# Editing a nanobody against 7,8-dihydroneopterin aldolase

The target, 7,8-dihydroneopterin aldolase from a Gemmatimonadota bacterium: MQCEGPDVDRIILPEMPLRARVGVSAEERASEQEIFVDVELGLDLRPAGTSDDFGLTVDYEAVCEAVAAVARSRPFALIEAIAEECARVVLTAFAVEEVRVRVRKPGALRSRGVPYAAVEVLRRRG

The starting nanobody: QVQLQESGGGLVQAGGSLRLSCAASEHDDSIVLMGWFRQAPGKEREFVAAILLVVDFTYYADSVKGRFTISRDNAKRTQYLQMSSLKPEDTAVYYCAAGENANNIKSSRLYKYWGQGTQVTVSS

In silico complex, binder last:
Amino acid sequence: MQCEGPDVDRIILPEMPLRARVGVSAEERASEQEIFVDVELGLDLRPAGTSDDFGLTVDYEAVCEAVAAVARSRPFALIEAIAEECARVVLTAFAVEEVRVRVRKPGALRSRGVPYAAVEVLRRRG
Amino acid sequence: QVQLQESGGGLVQAGGSLRLSCAASEHDDSIVLMGWFRQAPGKEREFVAAILLVVDFTYYADSVKGRFTISRDNAKRTQYLQMSSLKPEDTAVYYCAAGENANNIKSSRLYKYWGQGTQVTVSS
């Protein structure tokens, strides 16, 4: 038997459009660019799901706002750094078992015919 | 153990302003969220505002948005609630609170540490 899914339930927050100052050159970091951030939160959803109790899940808007705050917090050279900081902030601020963060920068490789570059990190509590 | 102490409450005329302060007795790395709640006589304690400590993010109840501002001075371990355009409906005991996660910022049950409260009275 092959298991391709996660070992834990997930909350999926896909394709958050955010503004960030990002890039290796100082010119790129001088102005905001649009990036897209996906966040997946790993936690057992059965308590919230079986009780229908909002107090037993995670406020999705709060997670989105925390991720947005990371994106605007400072200029970054690398989208890897944005992804890492988002994961760190989410694991620090929210009681979840793990977080997966994907950051997509459109147009980064346009001259090569590649529509975007993206990175994805998975971080666990512990 | 962390102890929270509010100050700055008092009597103010409608339309006036007050600034509440909340000082923490010591640093605690497990605290990630600071908030304010209020309770009017005969009513349930209700969420007012919160600030997430790990990143610069603030959160407000709809009833105070645009009139109240929460902020923090990490060096002094103190958070502030600047209240403007006060209304008689804002009359309540205001409580400072601290939480170990932000899973449900508006729920008072999320917060582990509480101050003893400071009275705010807005006269018409």

The nanobody's CDR2 lies against target helices carrying E65, A69, V70 and V89, while CDR3 reaches target F54, V58, D59 and the stretch from A93 to A95. Numbering is sequential along each chain, not by an antibody scheme. Every structure here is predicted, and every outcome comes from comparing modelled interfaces, not from measurement. Each variant is built on the template, the best design so far.

## V55Y and N103Y

How do two tyrosines fare? The modelled interaction gets much weaker. In CDR2, Y55 hydrogen-bonds to target E85 but gives up valine's contact with target A69. In CDR3, Y103 touches more of the target yet loses asparagine's hydrogen bond to the target A95 backbone. Binder V32 and V54 also leave target T92, suggesting that the rings disturb the fit nearby.

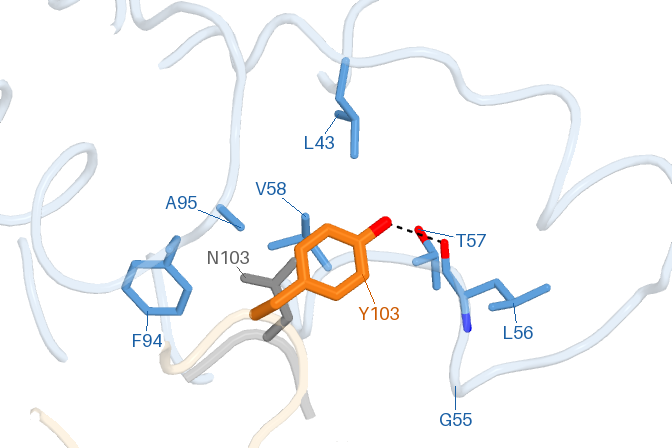
N103Y near target L43, V58 and A95, with the old side chain gray, the new one orange and target residues blue. These views use one predicted model apiece and draw its polar contacts as dashes; a bond that most other predictions lack is treated as absent in the text.

## L52K and A102I

What about lysine in CDR2 and isoleucine in CDR3? The predicted interaction is far weaker, and the nanobody has no reliable placement. In the template, binder L52 and A102 both meet target A93, so added charge or bulk may be hard to accommodate there.

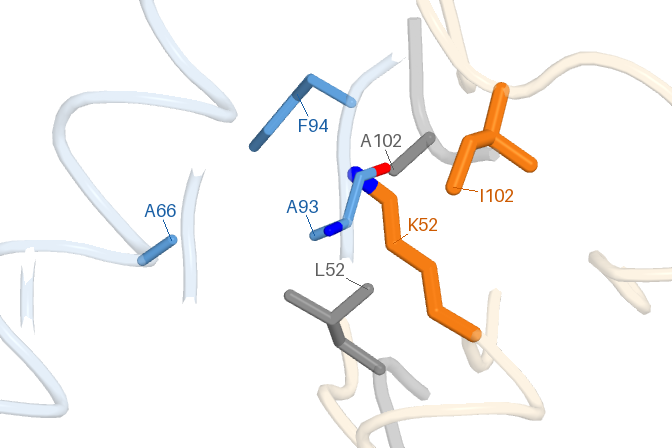
A102I and L52K with target A66, A93 and F94.

## V54D, N101W and N104S

Does an aspartate, tryptophan and serine combination help? No, the modelled interaction weakens sharply. Binder D54 trades nonpolar packing on target V89 and T92 for a salt bridge to target R88. Binder W101 extends to target R125, and S104 adds a hydrogen bond to the target F54 backbone. These gains may not repay the lost packing, which includes binder V55's contact with target V70.

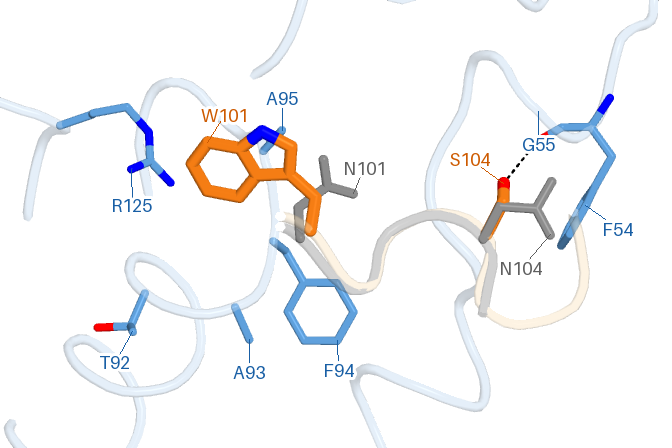
N101W and N104S with target F54, F94, A95 and R125.

## V54S and A102K

What happens with serine at 54 and lysine at 102? The modelled interaction becomes much weaker. Binder S54 has no lasting contact where valine touched target V89 and T92. Binder K102 hydrogen-bonds to the target T92 backbone, but alanine's backbone bond to target A93 is gone and the nanobody shifts. Either loss could matter.

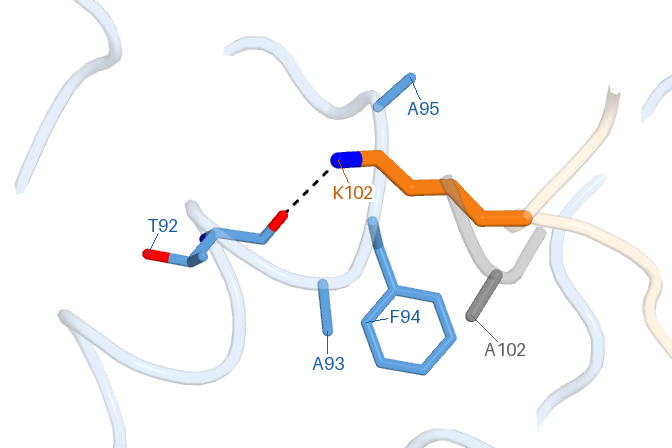
A102K with target T92, A93 and F94.

## T58A and G99A

Can two alanines make a difference? Yes, the modelled interaction gets stronger. Neither position steadily touches the target, before or after. However, binder F57 gains target A69, and binder Y59 now rests on target A62 and hydrogen-bonds to its backbone. The effect is presumably indirect, perhaps through loop shape. Both edits enter the template.

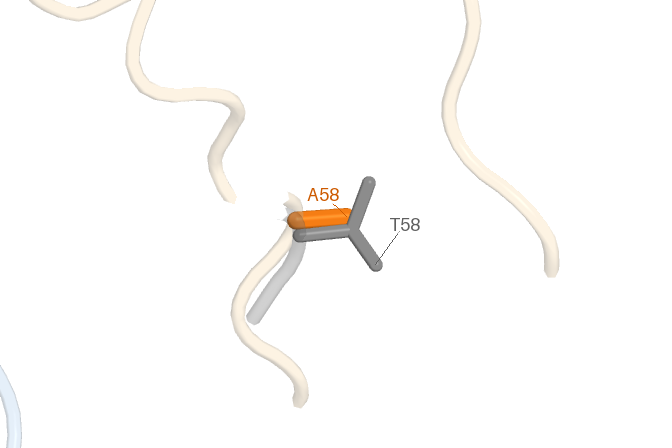
T58A, with no target residue close enough to draw.

## F57A and L110N

What follows from trimming a phenylalanine and making a leucine polar? The predicted interaction strengthens, and both edits are kept. Binder A57 retains the ring's contact with target E65 but not A69, while position 110 in CDR3 stays clear of the target. Binder N104 gains packing and a hydrogen bond at target G55, so the smaller side chains may let the loops settle differently.

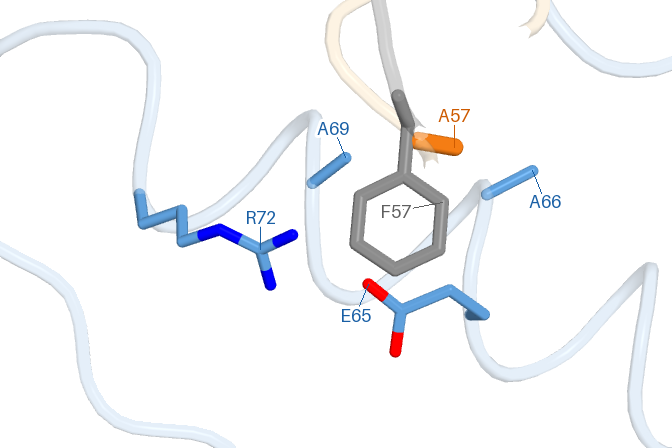
F57A with target E65, A66 and A69.

## V55K, Y59N and N104H

How does this polar trio do? It makes the modelled interaction weaker. Binder K55 forms a salt bridge with target E85, but loses target V70 and brings its positive charge near target R88. Binder N59 only grazes the helix that tyrosine gripped at target A62 and E65. Binder H104 still hydrogen-bonds to the target backbone, making the CDR2 edits the likelier cost.

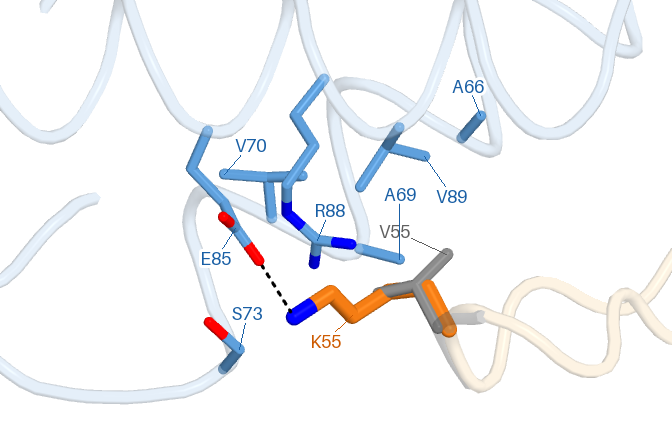
V55K with target V70, E85, R88 and V89.

## V54P, D56Y and A58G

What do three edits within CDR2 bring? A weaker modelled interaction. Binder P54 keeps target T92 but loses V89, and Y56 lacks the backbone-mediated hydrogen bond that aspartate made with target R72. Position 58 hardly reaches target E65 either way. Proline and glycine may also change the loop's preferred shape.

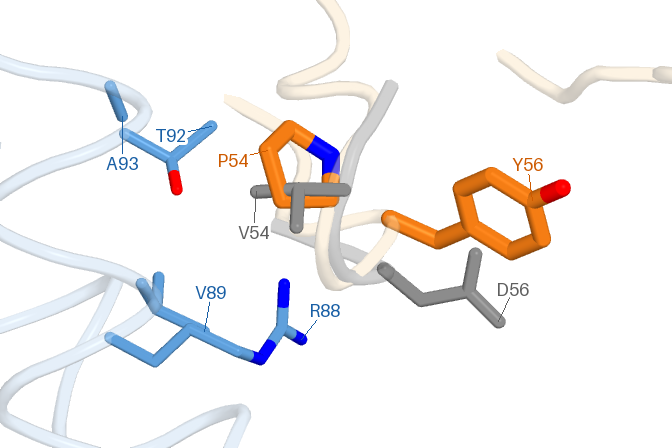
V54P and D56Y with target R88, V89 and T92.

## V55Y and A102L

And tyrosine at 55 with leucine at 102? The modelled interaction gets far weaker. Binder Y55 moves toward target E65 and A66, abandoning V70 and V89. Binder L102 preserves the backbone bond to target A93, but binder V32 and L52 lose that residue. The larger side chains plausibly crowd out their neighbours.

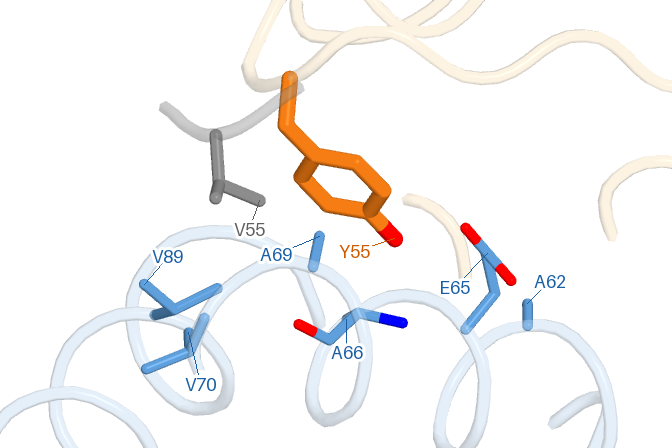
V55Y with target E65, A66, V70 and V89.

## Y59R and A102V

How do arginine and valine compare with the template? Their predicted interaction is much weaker. Binder R59 forms salt bridges with target D59, E61 and E65, but surrenders tyrosine's packing and hydrogen bond at target A62. Binder V102 keeps its backbone bond, while L52 loses target A93. Exposed salt bridges compete with water and may be poor compensation.

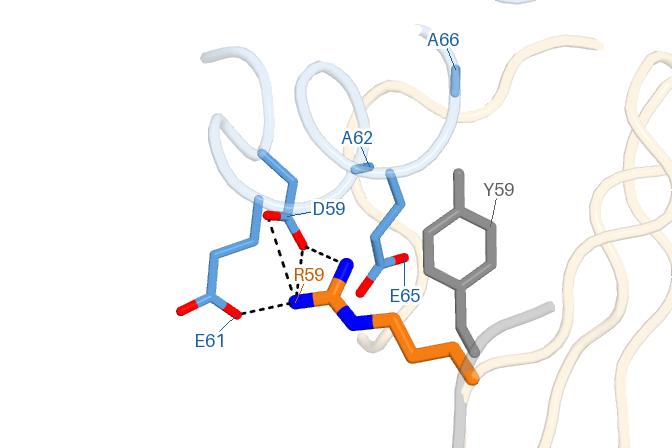
Y59R with target D59, E61, A62 and E65.

## D28N, A57F and N104H

What if phenylalanine returns, alongside two polar swaps? The modelled interaction weakens. Position 28 in CDR1 remains away from the target, binder F57 regains target A69, and H104 adds a hydrogen bond to the target F54 backbone. The contacts do not explain the decline, although it agrees with the earlier gain when F57 was trimmed.

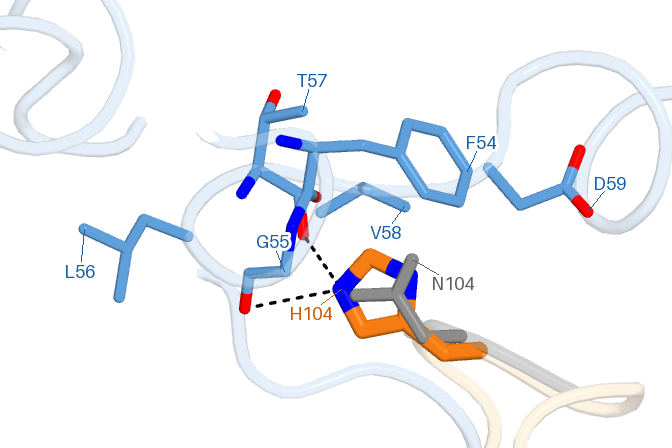
N104H with target F54, G55 and T57.

## V55W, Y59I and N103R

Where do tryptophan, isoleucine and arginine take the design? To a much weaker modelled interaction. Binder W55 reaches target S73 and E85 but loses V89. Binder I59 touches target A62 without tyrosine's hydrogen bond. Binder R103 keeps its backbone pairing with target D59, yet loses both packing and hydrogen bonding at target A95. All three could contribute.

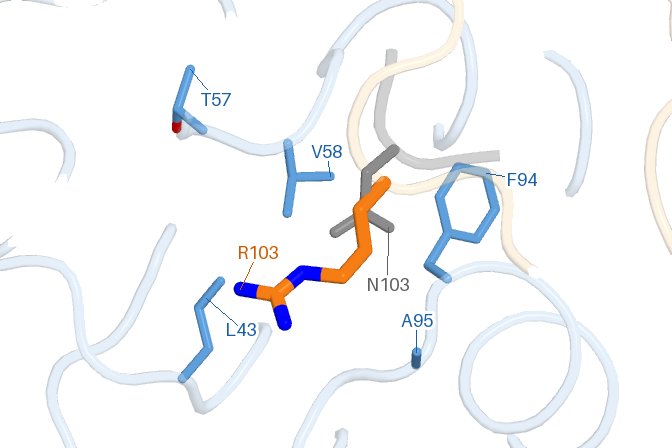
N103R with target V58, F94 and A95.

## L52Y and A102S

Do two hydroxyl-bearing side chains help? The predicted interaction comes out weaker. Binder S102 adds a hydrogen bond to the target A93 backbone. Binder Y52 leaves A93 for target F94 and A62, while binder Y59 moves from A62 to target E61. One tyrosine seems to displace the other.

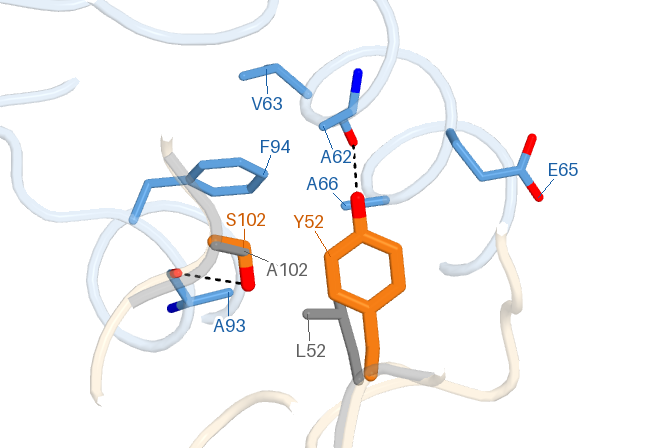
A102S and L52Y with target A62, A93 and F94.

## A57R and A102E

What comes of adding two opposite charges? The modelled interaction weakens greatly, and no dependable binding arrangement emerges. In the template, binder A57 touches target E65, which might suit arginine. Binder A102, though, lies against target F94, where burying a glutamate could be costly. Without a trustworthy structure, that remains conjecture.

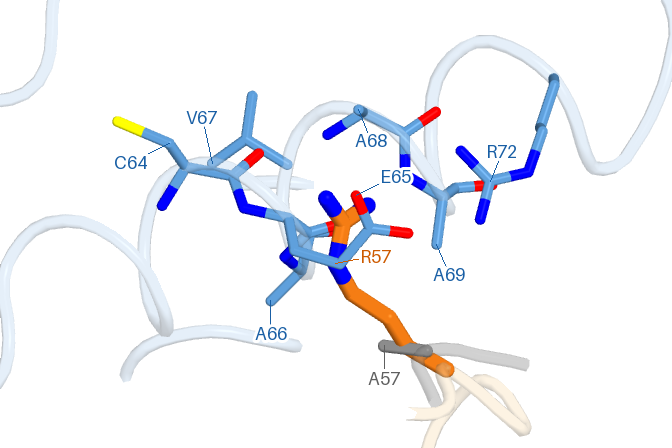
A57R with target E65, A69 and R72, the variant laid onto the template's pose.

## V55I, N104T and I105P

How do isoleucine, threonine and proline fare together? The modelled interaction gets stronger, and all three join the template. Binder I55 keeps target A69, V70 and V89, perhaps filling that nonpolar patch better with its extra carbon. Binder T104 retains target F54 but drops asparagine's hydrogen bonds to target G55 and T57. Binder P105 touches target A62 as isoleucine did, and may stiffen CDR3. Binder A57 and A102 also gain packing, but no single edit can take the credit.

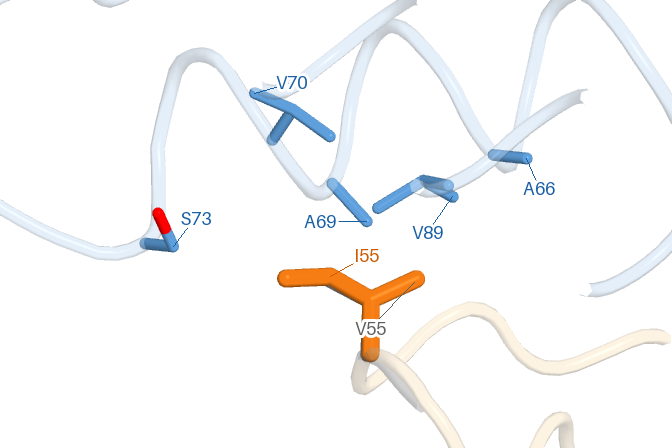
V55I with target A69, V70 and V89.

## T104L and P105Y

What about larger side chains at these CDR3 positions? The modelled interaction gets weaker. Binder L104 adds target G55 to its F54 contact, and Y105 adds target D59 to A62. Meanwhile, binder A57 loses target A66, and A102 loses packing on target A93. Extra bulk, or the loss of proline's rigidity, may loosen the fit.

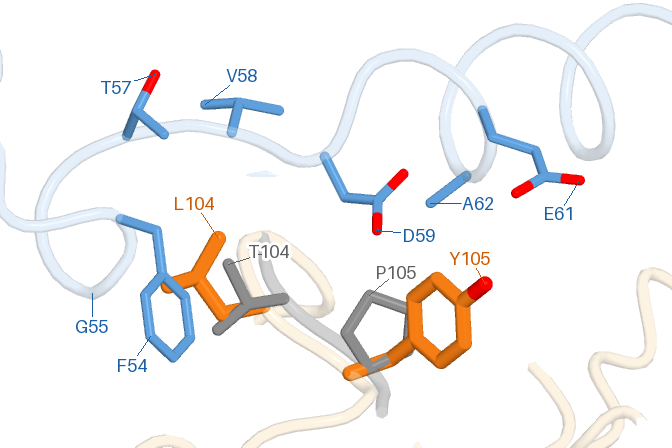
T104L and P105Y with target F54, G55, D59 and A62.

## What this target wants

The best design carries V55I, F57A, T58A, G99A, N104T, I105P and L110N. Its interface is confidently modelled, and its predicted interaction is much stronger than the starting nanobody's.

Its sequence: QVQLQESGGGLVQAGGSLRLSCAASEHDDSIVLMGWFRQAPGKEREFVAAILLVIDAAYYADSVKGRFTISRDNAKRTQYLQMSSLKPEDTAVYYCAAAENANTPKSSRNYKYWGQGTQVTVSS

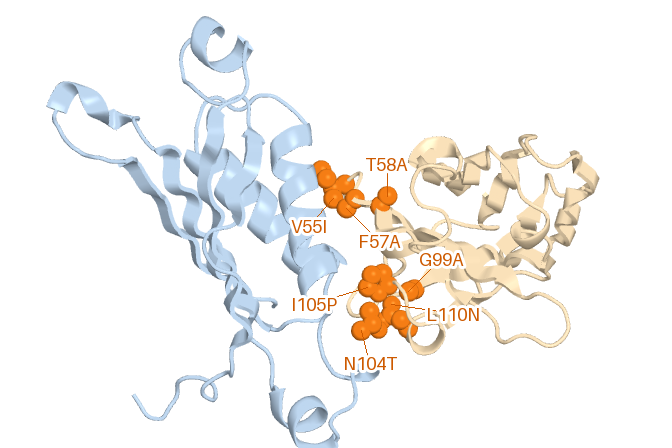
The final complex, with the target pale blue, the binder pale orange and side chains that differ from the start as orange spheres.

Because edits always came in groups, the preferences at each position are inferences. In CDR2, the predictions favor aliphatic side chains: L52 on target A93, V54 on target V89 and T92, and I55 among target A69, V70 and V89. They also favor alanine at 57, D56 beside target R72, and Y59 packing and hydrogen-bonding at target A62.

In CDR3, they favor alanine at 102, whose backbone pairs with target A93; every variant replacing it is predicted to be weaker. N103 supplies hydrogen bonds to the backbone of target D59 and A95, while compact T104 and P105 rest on target F54 and A62. Binder R109, never edited, forms a salt bridge with target D53.

The predictions argue against rings or charge at binder position 55, anything larger than alanine at 102, and trading established nonpolar packing for salt bridges.